Varying a minibinder against a bacterial ribbon-helix-helix domain-containing protein

The binder covered a mostly helical surface of its target, a bacterial ribbon-helix-helix domain-containing protein. Leucine, valine, alanine and phenylalanine side chains lay there among charged and polar ones, and the site extended onto the target's N-terminal loop.

Target sequence: MFQNPEKARFHKRSVSLHGHKTSVSLEKAFWDVLEESSQAQGISLSQLIKDVDEDRQGNLSSALRLYALAYVQK

Starting binder, 76 residues in four helices: SEEREAFLIWLYVMAELGLGPEKESAVESILENGGEEVRKAIEEVLREARKNPFNLKEAMKALKKLLKIVEKKLNQ

The two are predicted to dock like this:
């Protein structure tokens, strides 16, 4: 199960949130799912992150991981 | 897939508890074999994740419960 360390490696992406550049760090596995979700919705990854950021309570990275999990469930 | 779901839950727990590679097998064992308490917490997470519409706030609450249970079992 855990024999793919590249999927667990943190990757940073820069996103503009509320007029500021913000660095978001997530494991590659979560980025892969978020990219997949944004493509399925026809929106940019940046827009997906902005949408999640508007609805979150608490940490943005935690909210994004959860969003990715919810997408995989569908 | 169920395999992808299990991996993402495991990865989430590792990330949120700030755990390094030395805890990978222990967390995996707890999530797979930690008993009814763990199973119910995972089921709550999956139930919230499957909702349409998805409620991020309630799903985060379910995940926080799971994190507390896993953290407790790591300290036993």
């Amino acid at each position: 199960m855990f024999q793919n360390p590249e999927k667990a490696r943190f990757h940073k992406r820069s996103v503009s949130l509320h007029g500021h550049k913000t660095s978001v760090s997530l494991e590659k596995a979560f980025w892969d799912v978020l990219e997949e979700s944004s493509q399925a919705q026809g929106i940019s990854l940046s827009q997906l992150i902005k949408d999640v950021d508007e609805d979150r309570q608490g940490n943005l990275s935690s909210a994004l991981r959860l969003y990715a999990l919810a997408y995989v469930q569908k | 897939s169920e395999e992808r779901e299990a991996f993402l839950i495991w990865l989430y727990v590792m990330a949120e508890l700030g755990l390094g590679p030395e805890k990978e097998s222990a967390v995996e064992s707890i999530l797979e074999n930690g008993g009814e308490e763990v199973r119910k917490a995972i089921e709550e997470v999956l139930r919230e994740a499957r909702k349409n519409p998805f409620n991020l706030k309630e799903a985060m609450k379910a995940l926080k419960k799971l994190l507390k249970i896993v953290e407790k079992k790591l300290n036993q």

None of these binders was made or tested; their structures and binding effects are all predictions. Each trial mutated the working design, meaning the best binder so far, and was compared with it.

Trial 1 changed alanine 49 to serine in the binder's third helix, where the alanine had rested against target Ala70. No effect on affinity was expected, and the working design stayed as it was. Ser49 touched target Gln73 instead, suggesting that another small side chain could fit here.

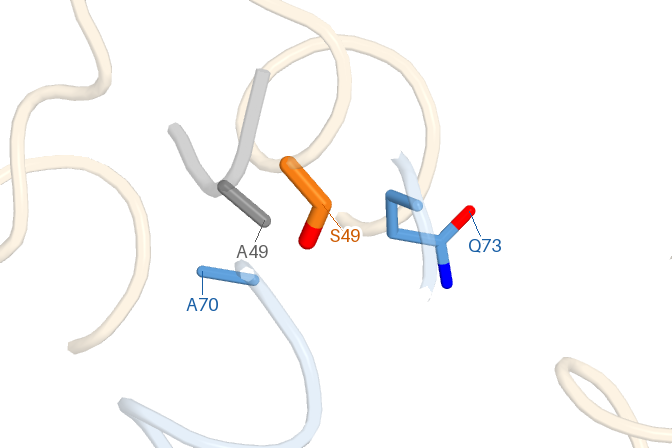
Alanine 49 to serine, with the old side chain in gray, the new one in orange, and target Ala70 and Gln73 in blue. Only one of the repeated predictions is pictured each time, with dashes for its possible hydrogen bonds; a bond that most other predictions lack is treated as absent in the text.

Trial 2 combined glutamate 5 to isoleucine, in the first helix, with glutamate 32 to lysine, in the second. Glu5 had hydrogen-bonded to target Gln73, while Glu32 had only grazed target Met1. The pair deserved a look because it greatly improved predicted binding, and it entered the working design. Ile5 lay against target Val72 and Gln73, and Lys32 against target Phe2. Added nonpolar contact may have outweighed the lost hydrogen bond, though neither mutation could be credited alone.

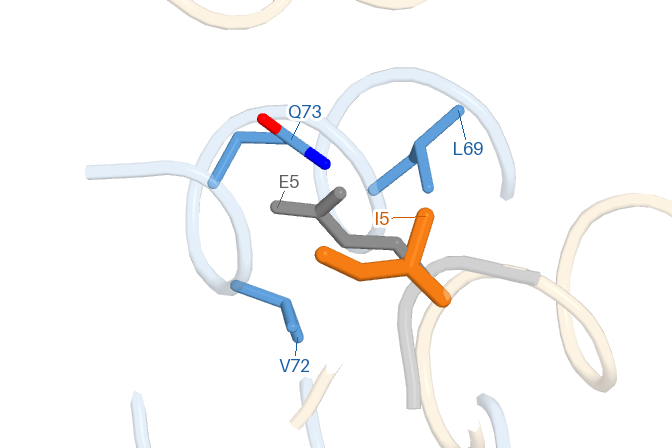
Glutamate 5 to isoleucine, beside target Leu69, Val72 and Gln73.

Trial 3 changed phenylalanine 7 to leucine and lysine 51 to histidine. Phe7, in the first helix, had contacted target Phe2, Lys7 and Ala29, whereas Lys51, in the third, had scarcely reached target Lys74. Once both mutations were made, the modelled interaction was undermined, so they were dropped. Leu7 lost target Ala29, and His51 had no stable partner. Leucine may have been too small to span the surface that the ring had covered.

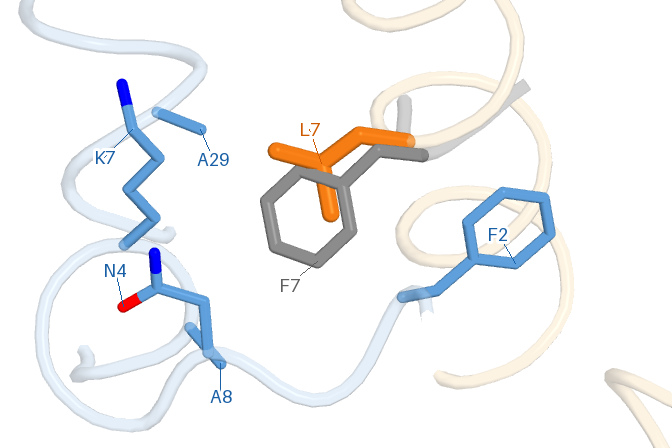
Phenylalanine 7 to leucine, with target Phe2, Lys7 and Ala29.

Trial 4 changed leucine 8 to alanine and leucine 11 to alanine, a turn apart in the first helix. Leu8 had touched target Ala29, Phe30, Leu69 and Val72, and Leu11 had touched target Ala8, Glu27 and Phe30. In this variant, predicted recognition of the target was far poorer than in the working design, which was retained. Each alanine reached only target Phe30, probably leaving hydrophobic space unfilled.

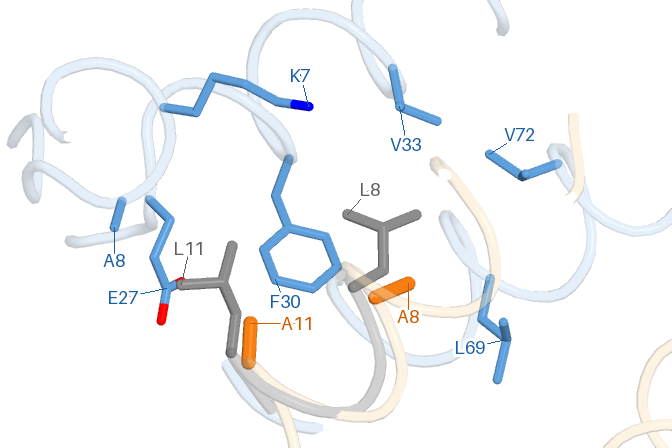
Leucines 8 and 11 to alanine, among target Ala8, Glu27, Phe30, Leu69 and Val72.

Trial 5 changed alanine 15 to asparagine and glutamate 16 to aspartate, further along that helix. Ala15 had brushed target Phe10, Glu27 and Arg65; Glu16 had made a hydrogen bond to target Ser62 and a salt bridge with target Arg65. Computed binding strength seemed lower than for the working design, and the pair was set aside. Asn15 met target Phe10 and hydrogen-bonded to target Glu27, but Asp16 lost both polar links. Aspartate, one carbon shorter than glutamate, apparently lacked the reach.

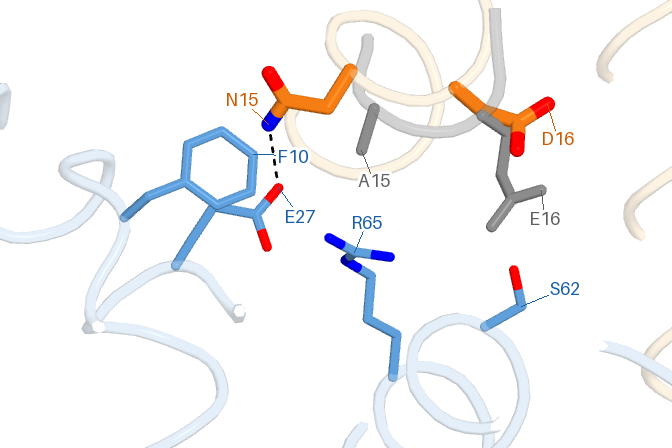
Alanine 15 to asparagine and glutamate 16 to aspartate, with target Phe10, Glu27, Ser62 and Arg65.

Trial 6 changed leucine 8 to phenylalanine and alanine 49 to glutamate. Leu8 had sat among target Ala29, Phe30, Leu69 and Val72, and Ala49 by then lay against target Gln73. The predicted effect on affinity was detrimental, so neither was kept. Phe8 exchanged target Leu69 for Val33, while Glu49 contacted target Leu66, Leu69 and Ala70 and hydrogen-bonded to Gln73. Binder Phe7 and Phe54 lost contacts. Crowding, or a charge placed against nonpolar residues, could have been responsible.

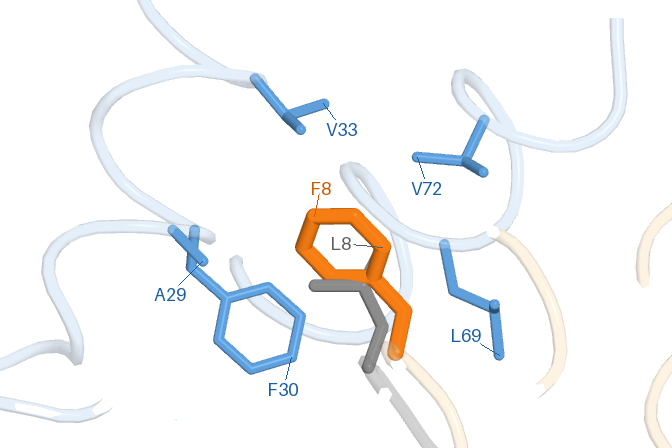
Leucine 8 to phenylalanine, among target Ala29, Phe30, Val33, Leu69 and Val72.

Trial 7 changed arginine 50 to lysine in the third helix. The arginine had leaned on target Gln73 and hydrogen-bonded to it. This mutation merited attention because it improved predicted binding, and it joined the working design. Lys50 kept the contact without the hydrogen bond. Meanwhile binder Ala49 reached target Leu69, and binder Phe54 and Leu56 reached target Tyr67. The slimmer side chain may have let its neighbours settle against the target.

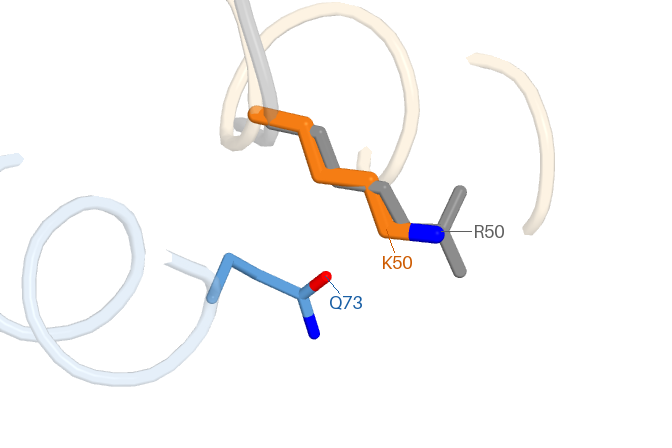
Arginine 50 to lysine, beside target Gln73.

Trial 8 changed isoleucine 5 to phenylalanine and glutamate 28 to glycine. Ile5 had touched target Val72; Glu28, in the second helix, had lain against target Met1 and Phe2 and hydrogen-bonded to their backbone. With both mutations made, the modelled interaction was severely undermined, and the working design stood. Phe5 shifted to target Leu69 and Gln73, Gly28 made no lasting contact, and binder Tyr12 lost target Ser62. Releasing the target's N-terminus was a plausible cost, as was glycine's tendency to destabilize helices.

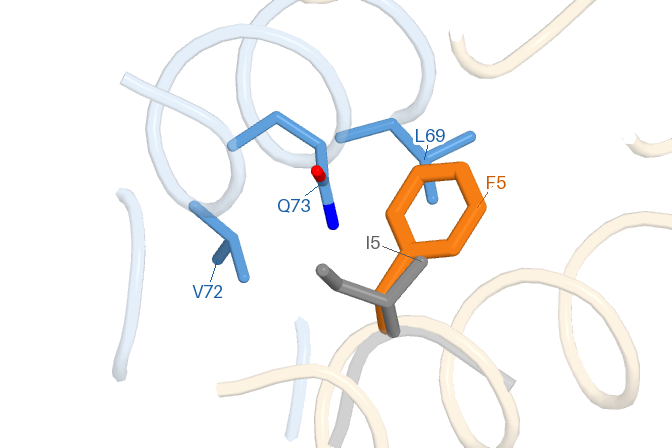
Isoleucine 5 to phenylalanine, with target Leu69, Val72 and Gln73.

Trial 9 changed leucine 46 to asparagine and alanine 49 to histidine, both in the third helix. Leu46 had touched target Gln73, and Ala49 had touched target Leu69, Ala70 and Gln73. Predicted recognition of the target was poorer in this variant, which was discarded. Asn46 lost steady contact, while His49 met target Ala70 and Val72 and hydrogen-bonded to the latter's backbone. That bond apparently could not offset the packing lost here and at binder Tyr12.

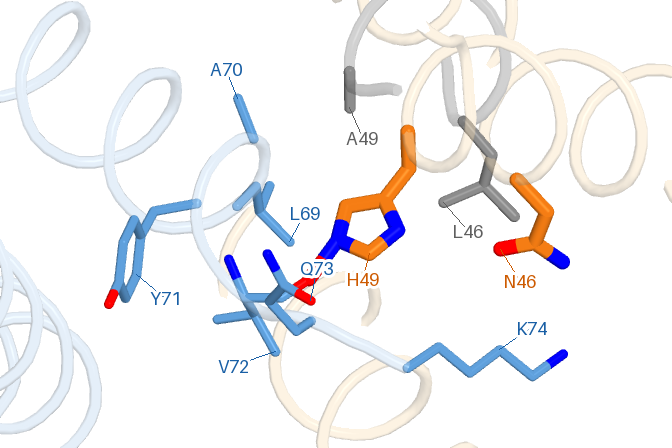
Leucine 46 to asparagine and alanine 49 to histidine, along target Leu69 through Lys74.

Trial 10 changed leucine 11 to glutamine and leucine 46 to glutamate. Leu11 had contacted target Ala8, Glu27 and Phe30, and Leu46 had contacted target Gln73. Computed binding strength appeared far lower than for the working design, so both leucines stayed. Gln11 lost target Glu27, Glu46 still touched target Gln73, and binder Tyr12 and Glu28 lost hydrogen bonds to the target backbone. Polar groups are costly to remove from water, which may have counted against either mutation.

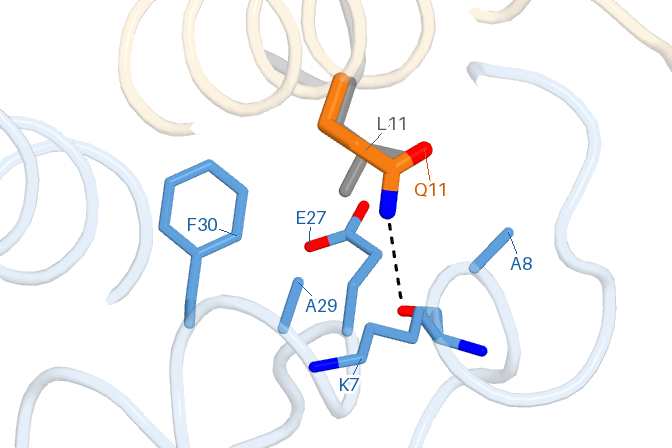
Leucine 11 to glutamine, near target Ala8, Glu27 and Phe30.

Trial 11 changed isoleucine 9 to leucine, in the first helix, and leucine 56 to serine, in the fourth. Ile9 had rested on target Leu69, and Leu56 on target Asp55, Arg56, Ala63, Leu66 and Tyr67. Once these mutations were made, the predicted interaction was strengthened, and both passed into the working design. Leu9 only skimmed target Leu69, and Ser56 kept just target Leu66. Binder Tyr12 gained a hydrogen bond to target Ser62, and binder Leu46 gained contact with target Leu69 and a backbone hydrogen bond to Gln73, but binder Glu16 lost its salt bridge. These mixed changes did not clearly explain the gain.

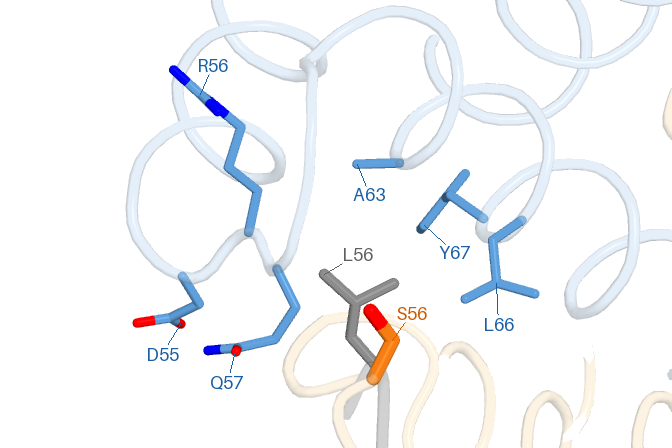
Leucine 56 to serine, with target Asp55, Arg56, Ala63, Leu66 and Tyr67.

Trial 12 changed phenylalanine 54 to lysine, in a loop, and methionine 60 to tyrosine, in the fourth helix. Phe54 had covered target Leu48, Asp51, Val52 and Tyr67; Met60 had touched target Gln57, Ser62 and Leu66. The pair was of interest because it left predicted binding about the same, and it was not adopted. Lys54 made only glancing contacts, while Tyr60 met target Gly58, Ser62 and Leu66. Either the loop's ring was dispensable or the tyrosine compensated.

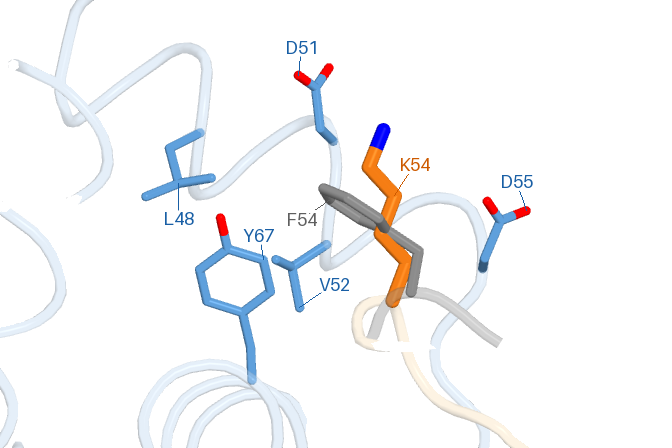
Phenylalanine 54 to lysine, near target Leu48, Asp51, Val52 and Tyr67.

Trial 13 changed glutamate 24 to alanine, at a second-helix position with no persistent target contact. Predicted recognition in this variant was about equal to that of the working design, which remained in place. Ala24 also found no partner, consistent with a position outside the interface.

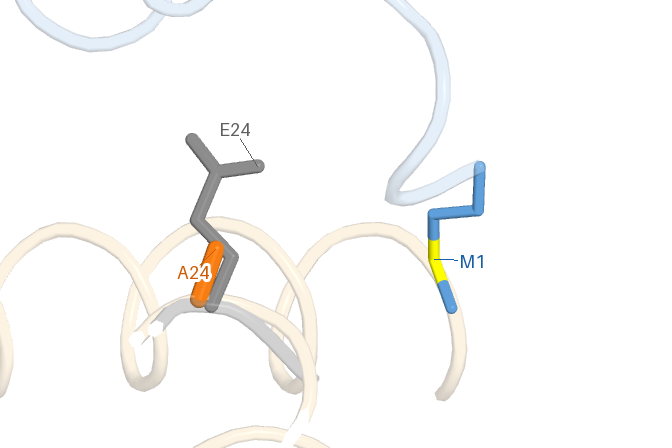
Glutamate 24 to alanine, shown with target Met1.

Trial 14 changed leucine 46 to valine. The leucine had lain against target Leu69 and Gln73, with a backbone hydrogen bond to the latter. Modelled binding strength seemed far lower than for the working design, and the mutation was rejected. Val46 still touched target Gln73 but lost that bond and target Leu69, and binder Tyr12 lost its hydrogen bonds to target Ser62. Valine is shorter and less suited to helices, so it may have disturbed the fit well beyond its own position.

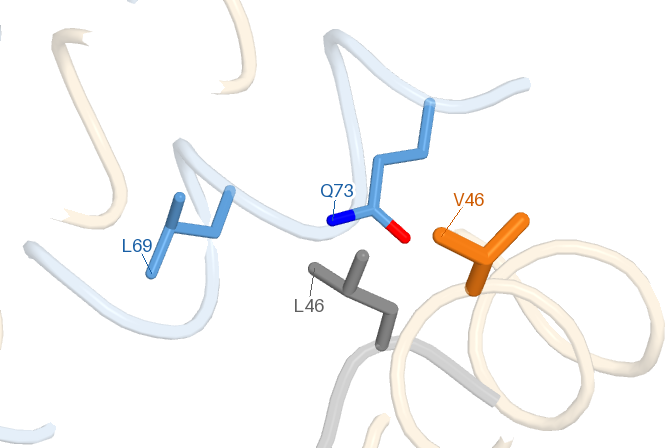
Leucine 46 to valine, beside target Leu69 and Gln73.

Trial 15 changed isoleucine 5 to tyrosine and leucine 11 to tryptophan. Ile5 had touched target Gln73, and Leu11 had sat among target Ala8, Glu27 and Phe30. The expected effect on affinity was strongly detrimental, and neither was carried forward. Tyr5 added target Leu69 and Val72, and Trp11 added target Lys7, but binder Ala6, Phe7 and Tyr12 lost interactions. The bulky rings may have gained contact at their neighbours' expense.

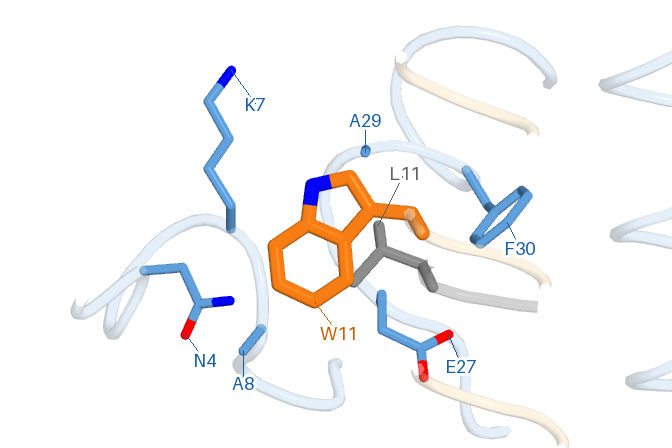
Leucine 11 to tryptophan, among target Lys7, Ala8, Glu27 and Phe30.

Trial 16 changed leucine 11 to histidine and methionine 60 to tyrosine. Leu11 had contacted target Ala8, Glu27 and Phe30, and Met60 had contacted target Gln57, Ser62 and Leu66. The predicted effect on affinity was very harmful, so the working design was retained. His11 lost target Ala8, whereas Tyr60 added target Gly58 and a hydrogen bond to the backbone of target Ala63. Since Tyr60 had been tolerated in trial 12, albeit with another partner, the polar histidine ring was the likelier cause.

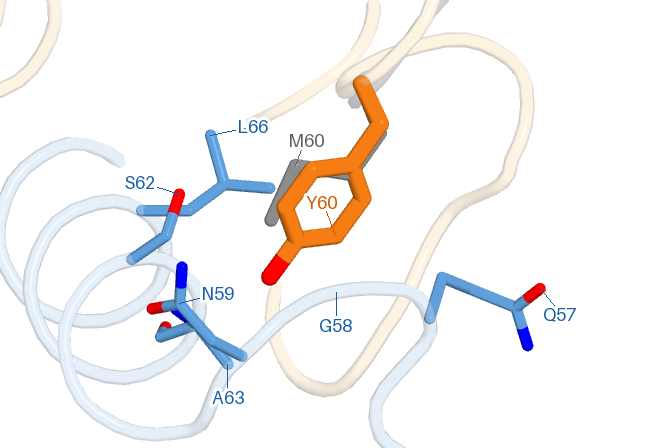
Methionine 60 to tyrosine, with target Gln57, Gly58, Ser62, Ala63 and Leu66.

Trial 17 changed phenylalanine 7 to tryptophan and leucine 11 to phenylalanine. Phe7 had touched target Phe2, Lys7 and Ala29, and Leu11 had touched target Ala8, Glu27 and Phe30. The pair was worth examining because it greatly impaired predicted binding, and it was dropped. Trp7 lost target Ala29, while Phe11 gained target Lys7 and Ala29 but lost Glu27. Both replacements were hydrophobic, suggesting that shape mattered too.

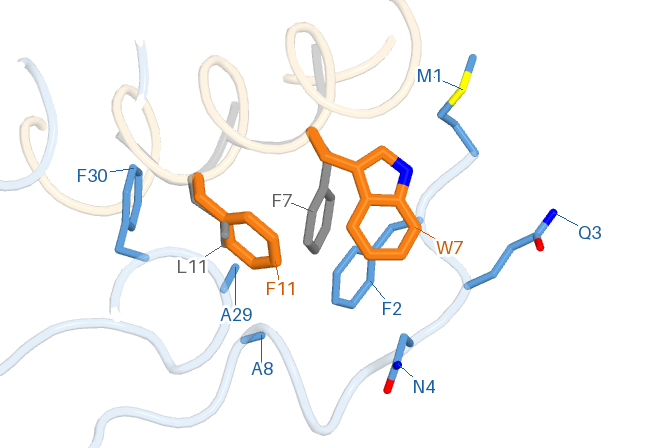
Phenylalanine 7 to tryptophan and leucine 11 to phenylalanine, near target Phe2, Ala8, Ala29 and Phe30.

Trial 18 changed alanine 15 to methionine and methionine 60 to leucine. Ala15 had hardly reached target Glu27 and Arg65, while Met60 had rested on target Gln57, Ser62 and Leu66. Once both were made, the modelled interaction was roughly preserved, and the working design went unchanged. Met15 lay against target Phe10 and Arg65, Leu60 kept only target Leu66, and binder Tyr12 and Glu16 lost hydrogen bonds to target Ser62. The gains and losses may have cancelled.

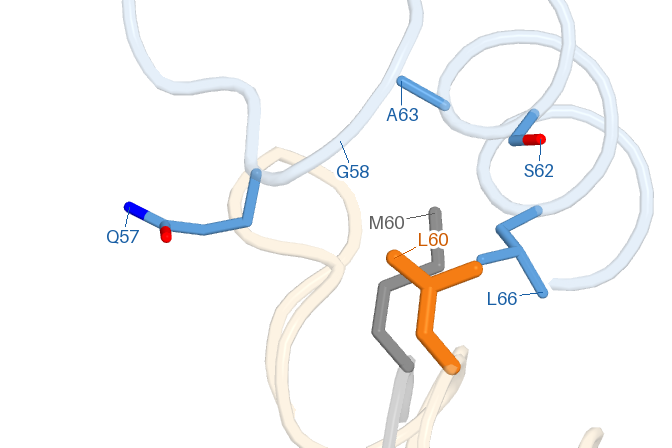
Methionine 60 to leucine, beside target Gln57, Ser62 and Leu66.

The best design overall came from trial 11 and was predicted to bind far better than the start, with a confidently modelled interface. It carried glutamate 5 to isoleucine, isoleucine 9 to leucine, glutamate 32 to lysine, arginine 50 to lysine and leucine 56 to serine.

Final sequence: SEERIAFLLWLYVMAELGLGPEKESAVESILKNGGEEVRKAIEEVLREAKKNPFNSKEAMKALKKLLKIVEKKLNQ

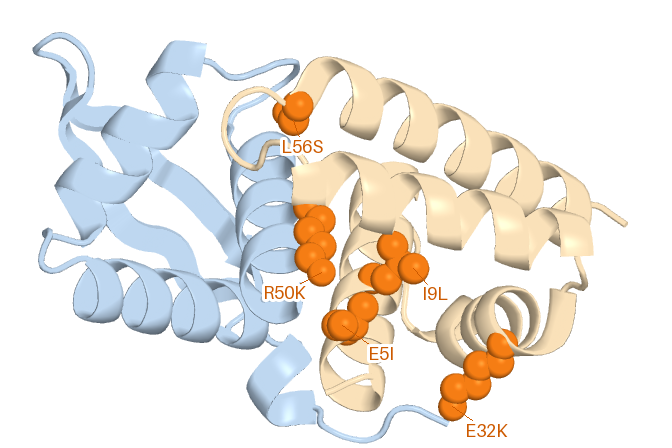
The final complex, with the target in pale blue, the binder in pale orange, and side chains that differ from the start as orange spheres.

The predictions favored a first helix with medium-sized hydrophobic side chains: binder Leu8 and Leu11 around target Phe30, and Ile5 beside target Gln73. Every variant that replaced Leu11, whether with a small, polar or aromatic residue, fared far worse, although each carried a second mutation. Around target Phe2, the favored binder had the rings of Phe7 and Trp10, the long chain of Lys32, and Glu28 to hydrogen-bond to the target backbone. Binder Tyr12 and Glu16 supplied hydrogen bonds to target Ser62.

The clearest single-mutation evidence lay in the binder's third helix, facing target Leu69 and Gln73, where the predictions preferred leucine to valine at 46 and lysine to arginine at 50. Binder position 49 seemed best kept small, while 24, 54, 56 and 60 appeared more tolerant. On the less certain evidence of paired mutations, the changes to avoid in the binder were aromatic rings at 5, 8 or 11, resizing Phe7, shortening Leu8, Glu16 or Glu28, and polar side chains at 11 or 46.